# Minibinder variants against a DUF5347 family protein

The target is a DUF5347 family protein from *Serratia fonticola*.

Target sequence: MSVALTPDQIERGLANTHKARLLIVDAARRNKRISMFFNSLSPRHKGLVYFTAGIVKERHTLKFNDLTDSERLAVVRAMRELRNLIASFPRSLTDADSVVSNND

Starting binder sequence: MSIIEQAKEIIEEYGDSPEDKKKATELAFELYDELQAELDNLDDDDSESREELRERAKIIAAVLFFIMWAEFERQA

Structure prediction before any mutation:
């Protein structure tokens, strides 16, 4: 089997690398606000997110971009889970009909 | 009072002002720390109680997350 890559194979490899970089840049732009929020959290508040994510890590002052790709995904999922949990509570708080549910 | 009703009370009573949010944060962390201490004291063999306490702790973590997210949105 030939070990040397053809010019077309090299060019496709470079194009795939460029496409992957663009996807990473786009993901970083979408995650900029998430990153800013996570980085604004005290170590104690970050501990809440790590606990929810099931990450077996000490509560550190790590920045979002210092996490591995899998850790970042787990953190985003954990923050989504926490927001979803609170949505079941504010549902009664933000529901205009909550006044009608008075048990008088 | 159940942990869910305590969470709702914190959100409903202290969600309208920065001072109320600070007080709610302190109350919520007190509960969270108590739950974490109970988790630390559980035998490893009591997986059902551990999962139950974990779910309670996540509820309080969600309260704390809501408060922090609301503060972050205010600053943006």
């Amino acid at each position: 089997m030939s070990v040397a890559l053809t010019p077309d194979q090299i060019e496709r490899g470079l194009a795939n690398t460029h496409k992957a970089r663009l996807l990473i840049v786009d993901a970083a732009r979408r995650n900029k606000r998430i990153s800013m929020f996570f980085n604004s959290l005290s170590p104690r508040h970050k501990g809440l997110v790590y606990f929810t994510a099931g990450i077996v890590k000490e509560r550190h002052t790590l920045k979002f971009n210092d996490l591995t790709d899998s850790e970042r995904l787990a953190v985003v999922r954990a923050m989504r889970e926490l927001r979803n949990l609170i949505a079941s509570f504010p549902r009664s708080l933000t529901d205009a009909d909550s006044v009608v549910s008075n048990n008088d | 009072m159940s942990i869910i009703e305590q969470a709702k009370e914190i959100i409903e009573e202290y969600g309208d002002s920065p001072e109320d949010k600070k007080k709610a944060t302190e109350l919520a962390f007190e509960l969270y720390d108590e739950l974490q201490a109970e988790l630390d004291n559980l035998d490893d063999d009591d997986s059902e109680s551990r999962e139950e306490l974990r779910e309670r702790a996540k509820i309080i973590a969600a309260v704390l997350f809501f408060i922090m997210w609301a503060e972050f949105e205010r600053q943006a």

All structures and outcomes here are computed predictions, and none has been tested experimentally.

## Leu64Phe/Phe72Tyr

Leu64Phe/Phe72Tyr vs. the parent sequence (the best design so far): a large advantage to the parent in predicted binding. In the binder's third helix, Leu64 rests against target Leu48, and Phe72 against target Arg33, Met36 and Phe37. Both replacements add bulk, but the variant cannot be placed reliably, so the cause is unclear.

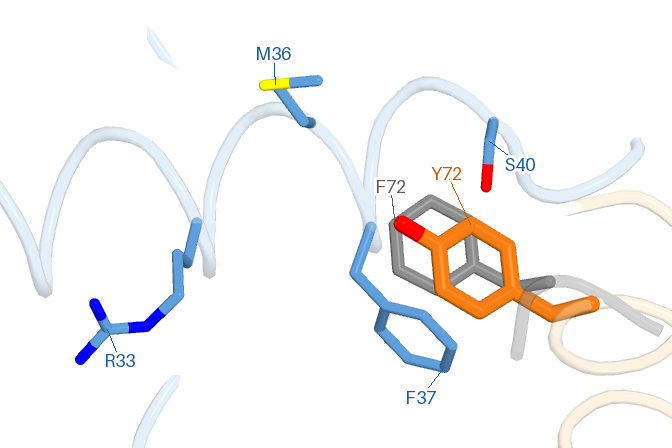
Phe72Tyr beside target Arg33, Met36 and Phe37, with the old side chain gray, the new one orange and target residues blue. Here and below, any dashes link polar atoms that lie close in one sampled model; the text counts only contacts that most of the models share.

## Phe29Leu/Ile59Lys

With Phe29Leu/Ile59Lys in place, the target is predicted to be engaged far worse than by the parent sequence. Phe29, in the second helix, covers target Arg44, His45 and Leu48, while Ile59, in the third, meets target Phe89. No dependable pose emerges. Losing a ring and putting charge at a nonpolar contact could both contribute.

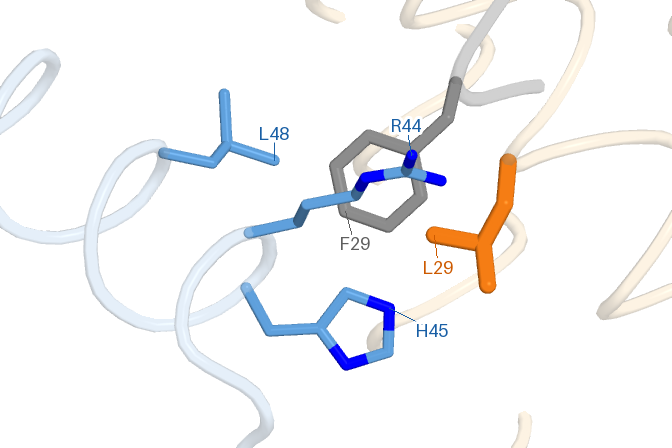
Phe29Leu with target Arg44, His45 and Leu48.

## Ala57Leu/Glu73Asp

Introduced into the parent sequence, Ala57Leu/Glu73Asp produces a large loss in predicted binding. Both third-helix positions keep their partners: Leu57 lies against target Phe51, and the shorter Asp73 still forms a salt bridge with target Arg33. The contacts do not explain the loss.

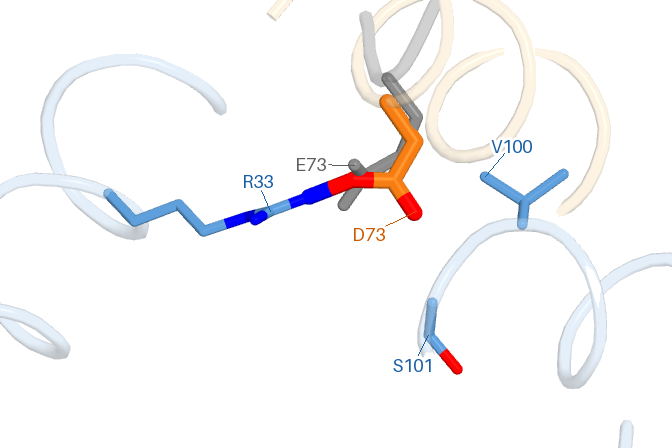
Glu73Asp near target Arg33, Val100 and Ser101.

## Phe29Leu/Glu73Ile

Phe29Leu/Glu73Ile compared with the parent sequence: predicted binding strongly favors the parent. Leu29 keeps target Arg44 but loses His45 and Leu48, suggesting that leucine cannot span the ring's patch. Uncharged Ile73 gives up the salt bridge to target Arg33 and only grazes target Leu23. The binder shifts, and its Met68 leaves target Leu41.

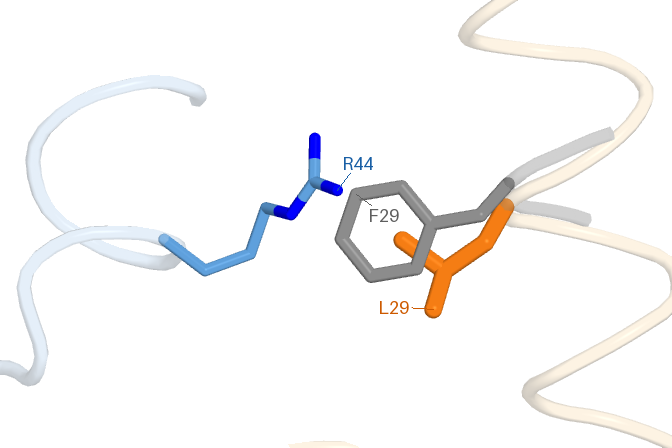
Phe29Leu beside target Arg44, with the old binder superimposed on the new pose.

## Val63Ser/Glu73Lys

With Val63Ser/Glu73Lys, modelled engagement of the target is much poorer than with the parent sequence, and the binder's placement is uncertain. Val63 only brushes target Ile86, so polar serine may matter more to the third helix's own packing. Lys73 puts a positive charge where glutamate paired with target Arg33.

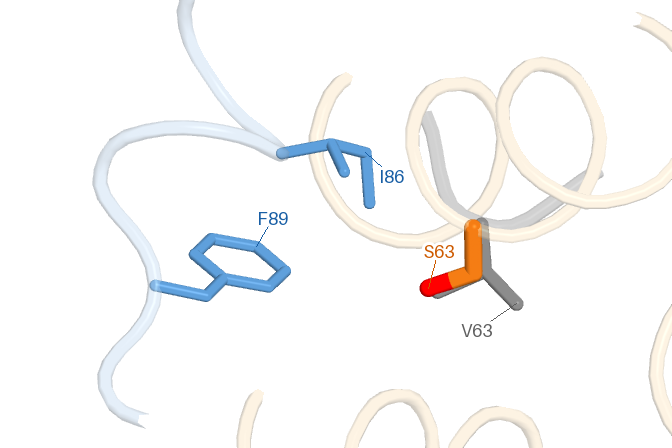
Val63Ser near target Ile86 and Phe89.

## Ala62Phe/Phe65Tyr

Bringing Ala62Phe/Phe65Tyr into the parent sequence sharply reduces predicted binding and leaves no reliable pose. In the third helix, Ala62 fits against target Leu82 and Leu85, and Phe65 among target Phe37, Met79, Leu82 and Arg83. This largely nonpolar surface may lack room for another ring, or a partner for a hydroxyl.

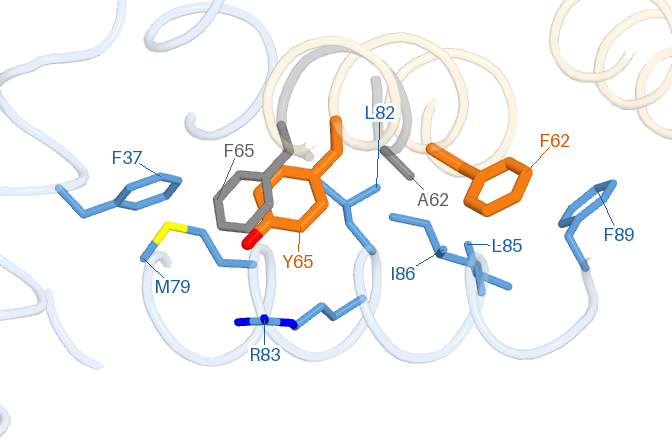
Ala62Phe and Phe65Tyr among target Phe37, Met79, Leu82, Arg83 and Leu85.

## Ile11Tyr/Glu12Arg

Ile11Tyr/Glu12Arg vs. the parent sequence: advantage to the variant in predicted binding. Ile11, in the first helix, contacts target Phe89 alone. In a shifted pose, Tyr11 reaches target Ile86, Phe89 and Arg91, and makes a backbone hydrogen bond with Arg91. Position 12 stays peripheral, trading a glancing contact with target Ser92 for others with Pro90 and Arg91. Broader coverage of this target loop plausibly helps, although neither replacement is tested alone. Both join the parent sequence.

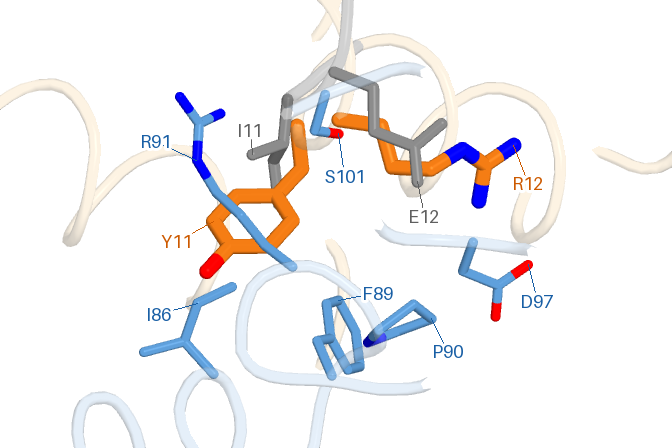
Ile11Tyr and Glu12Arg by target Ile86, Phe89, Pro90 and Arg91, with the old binder superimposed on the new pose.

## Tyr32Gly/Phe72Tyr

With Tyr32Gly/Phe72Tyr in place, the target is expected to be engaged far less well than by the parent sequence. Tyr32 lies on target Leu48, and Phe72 on target Phe37. The variant has no trustworthy pose. Glycine removes the ring and may loosen the second helix, whereas Tyr72 merely adds a hydroxyl.

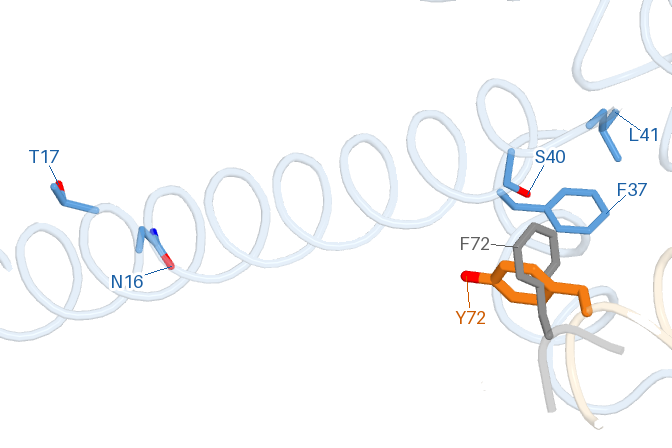
Phe72Tyr near target Phe37, Ser40 and Leu41.

## Lys8Met/Glu73Tyr

Introduced into the parent sequence, Lys8Met/Glu73Tyr lowers predicted binding. Position 8, in the first helix, moves from target Phe89 to Leu93. Glu73 has no stable partner in the current parent, while Tyr73 finds target Ile86. As the binder shifts, its Ala62 gains target Phe89 and its Phe65 gains target Leu41 and Leu48. However, binder Tyr11 loses target Ile86 and Arg91, and binder Ile59 loses target Phe89, which may outweigh those additions.

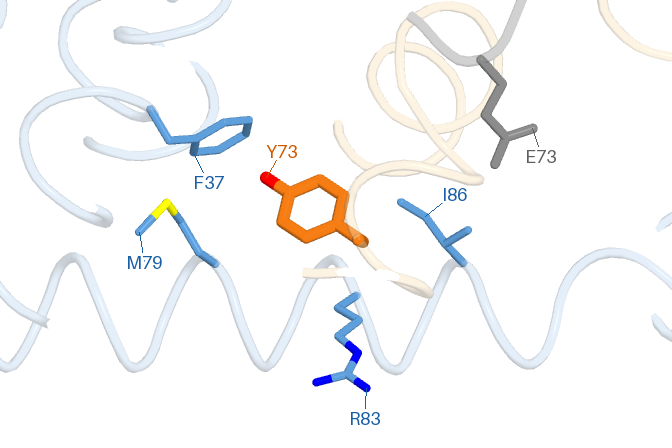
Glu73Tyr near target Arg83 and Ile86, with the old binder superimposed on the new pose.

## Phe65Met/Phe72Ser

Phe65Met/Phe72Ser against the parent sequence: the parent is far ahead in predicted binding. Phe65 sits among target Phe37, Val49, Met79 and Leu82. Flexible Met65 keeps only Val49 of these and turns toward target Leu41, His45 and Leu48, while small Ser72 loses target Phe37. The binder shifts and its Trp69 gains target Arg83, apparently too little to offset the missing rings.

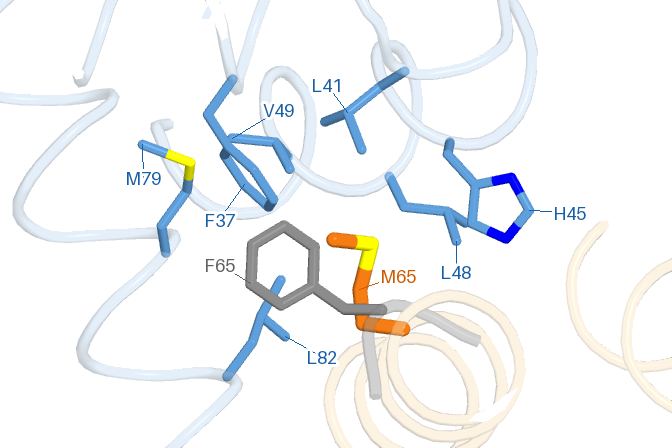
Phe65Met among target Phe37, Leu41, His45, Leu48, Val49, Met79 and Leu82.

## Phe29Leu/Ala76Arg

With Phe29Leu/Ala76Arg, predicted engagement falls far below that of the parent sequence, and the pose is unresolved. Ala76, at the binder's C-terminus, has no lasting target contact. Suspicion therefore falls on removing the ring from target Arg44, His45 and Leu48, though an effect of the added charge cannot be excluded.

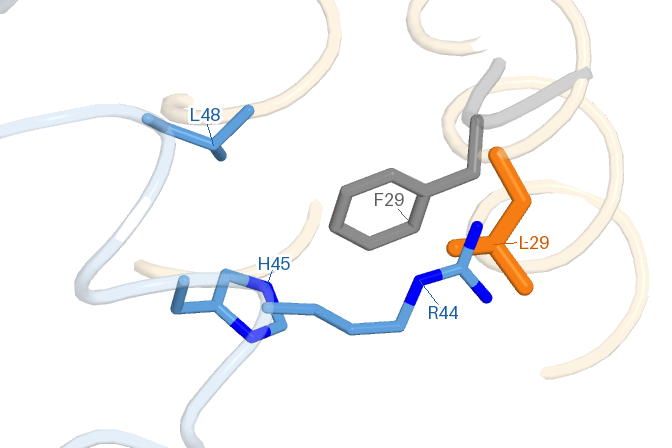
Phe29Leu by target Arg44, His45 and Leu48, with the variant superimposed on the earlier pose.

## Tyr32Lys/Phe65Leu

Added to the parent sequence, Tyr32Lys/Phe65Leu causes a large drop in predicted binding. Lys32 keeps target Leu48 and adds Phe51. Leu65 retains target Val49 and Leu82 but misses Phe37 and Met79, probably underfilling the site. In the shifted pose, binder Tyr11 trades target Ile86 and Arg91 for Leu93, and binder Asp33 loses its salt bridge to target Arg44. New pairings of binder Phe72 with target Met36 and binder Glu73 with target Arg33 do not appear to compensate.

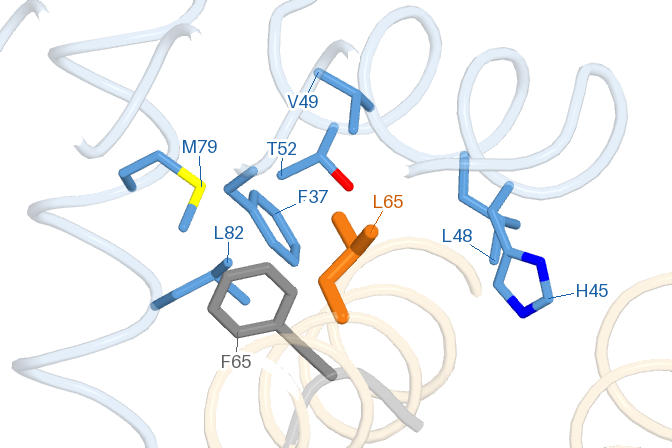
Phe65Leu among target Phe37, Val49, Met79 and Leu82.

## Phe29Met/Ala76Asp

Phe29Met/Ala76Asp vs. the parent sequence: a wide advantage to the parent in predicted binding. The variant has no well-defined placement. Methionine is nonpolar but lacks the flat face that Phe29 offers target Arg44, His45 and Leu48. That seems a likelier cause than adding a charge at terminal position 76, where alanine has no steady partner.

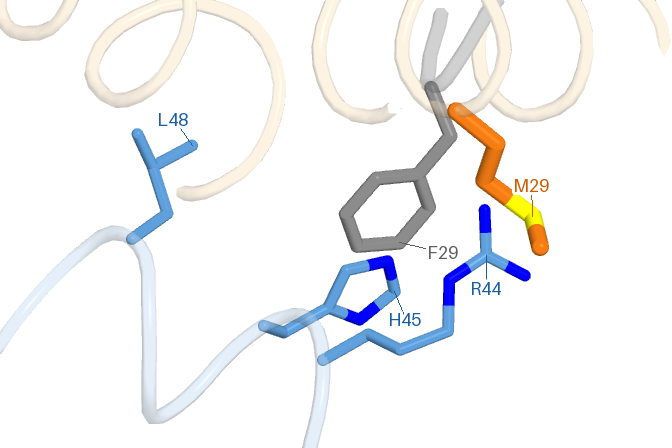
Phe29Met with target Arg44, His45 and Leu48.

## Arg12Leu/Glu73Lys

With Arg12Leu/Glu73Lys in place, the target is predicted to be engaged worse than by the parent sequence. Leu12 exchanges light contact with target Pro90 and Arg91 for nonpolar packing on target Leu93. Neither glutamate nor lysine at position 73 holds a target contact. These changes leave the decline unexplained.

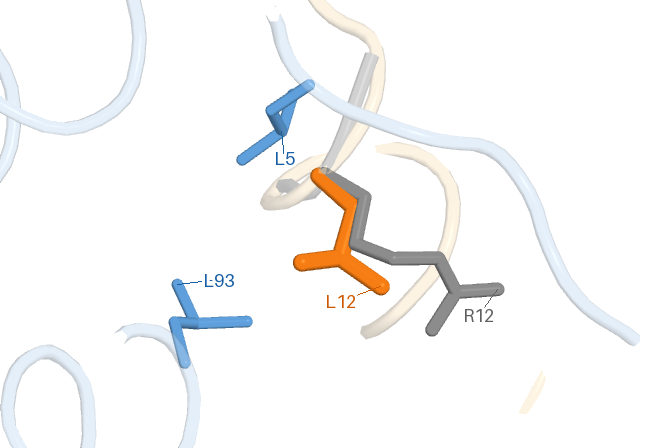
Arg12Leu near target Leu5 and Leu93, with the old binder superimposed on the new pose.

## Trp69Glu/Phe72Tyr

Introduced into the parent sequence, Trp69Glu/Phe72Tyr produces a gain in predicted binding. Both third-helix positions keep their contact with target Phe37. Glu69 also lies along target Arg83 and forms a salt bridge with it, and binder Phe65 gains Arg83 too. The charge pair is a plausible source of the gain, though it is not isolated. Tyr72 is evidently acceptable here, which hints that its companions caused the earlier losses. Both replacements are carried forward.

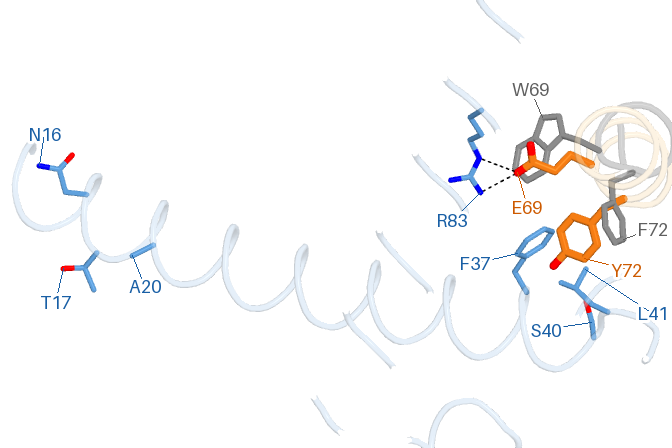
Trp69Glu and Phe72Tyr beside target Phe37 and Arg83.

## Tyr11His/Phe65Arg

Tyr11His/Phe65Arg compared with the parent sequence: predicted binding heavily favors the parent, and the variant cannot be positioned with confidence. Histidine offers a smaller, more polar ring to target Ile86, Phe89 and Arg91. Arg65 brings positive charge to the nonpolar site formed by target Phe37, Val49, Met79 and Leu82, next to target Arg83. Either could be disruptive.

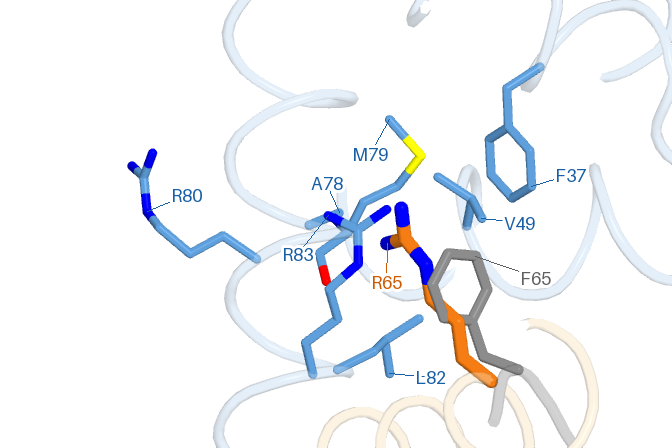
Phe65Arg among target Phe37, Val49, Met79, Leu82 and Arg83, with the variant superimposed on the earlier pose.

## Tyr14Glu/Phe29Tyr

With Tyr14Glu/Phe29Tyr, modelled engagement is much weaker than with the parent sequence. Tyr14, in the loop after the first helix, lies against target Arg91 and makes a backbone hydrogen bond with it. Glu14 loses both interactions despite its complementary charge. Tyr29 keeps target Arg44, His45 and Leu48 and adds a hydrogen bond to His45. Elsewhere, binder Met68 loses target Phe37, while binder Tyr11 gains a hydrogen bond to target Arg91, and binder Tyr32 and Tyr72 reach target Phe51 and Ser40, respectively. Losing Tyr14 may be the main cost, but Tyr29 cannot be cleared.

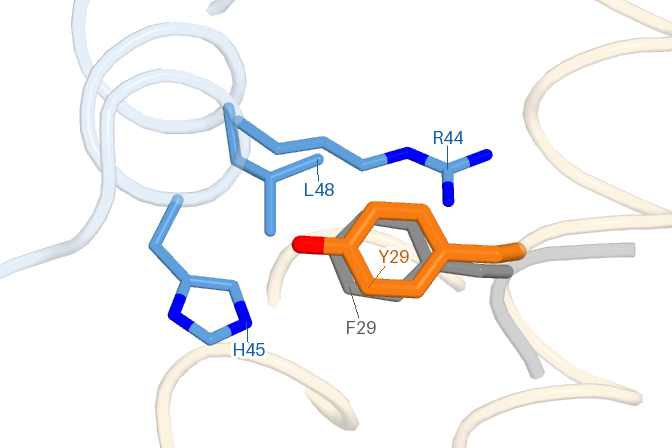
Phe29Tyr with target Arg44, His45 and Leu48.

## Ala28Gly/Arg54Ile

Placed in the parent sequence, Ala28Gly/Arg54Ile weakens predicted binding. Arg54, in the third helix, hydrogen-bonds to the backbone of target Phe51 and Thr52. Ile54 still contacts Phe51, but its side chain cannot donate those bonds. Position 28 has no steady target contact either way, though glycine may destabilize the second helix. Binder Ala7 and Val63 both gain target Phe89, seemingly without making up the difference.

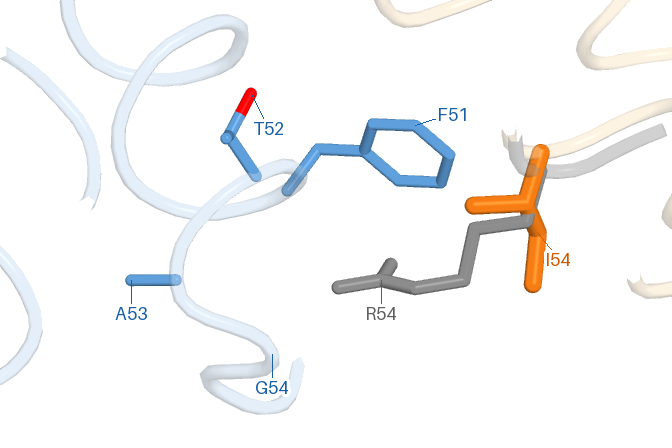
Arg54Ile beside target Phe51 and Thr52.

## Ile11Tyr/Glu12Arg/Trp69Glu/Phe72Tyr

The best design overall combines these four replacements. Its predicted binding is far better than that of the starting sequence, and its interface is modelled with confidence.

Final binder sequence: MSIIEQAKEIYREYGDSPEDKKKATELAFELYDELQAELDNLDDDDSESREELRERAKIIAAVLFFIMEAEYERQA

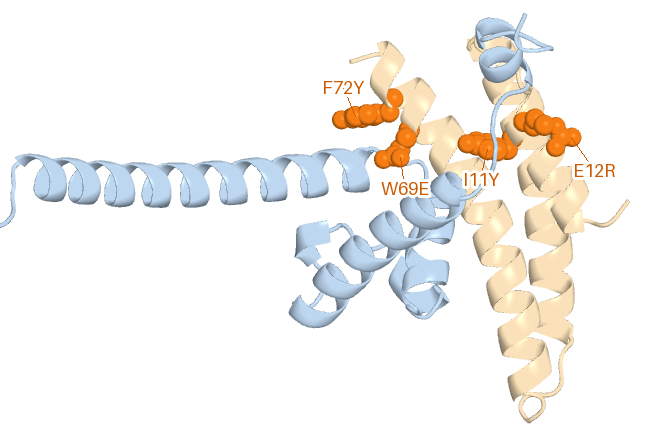
The final complex, with the target pale blue, the binder pale orange and side chains that differ from the start as orange spheres.

## What the target wants from a binder

The predictions favor aromatic side chains on the target's largely nonpolar helical surface. Binder Phe65 occupies the site around target Phe37, Val49, Met79 and Leu82, and binder Phe29 covers target Arg44, His45 and Leu48. Every variant that alters either does far worse, although always with a second replacement present. Binder Tyr32 on target Leu48 and Tyr72 on target Phe37 extend this packing, with small Ala62 against target Leu82, Leu85 and Ile86. At the target loop containing Phe89 and Arg91, the favored design presents tyrosines at positions 11 and 14.

Polar side chains suit positions with a defined partner. Binder Glu69, Asp33, Asp40 and Lys58 pair with target Arg83, Arg44, Lys57 and Glu81, respectively, and binder Arg54 bonds to the target backbone at Phe51 and Thr52.

The predictions argue against non-aromatic residues at binder positions 29 and 65, extra bulk at 62, charge within the nonpolar patches and glycine in the second helix. They also caution against new contacts that come at the expense of established ones.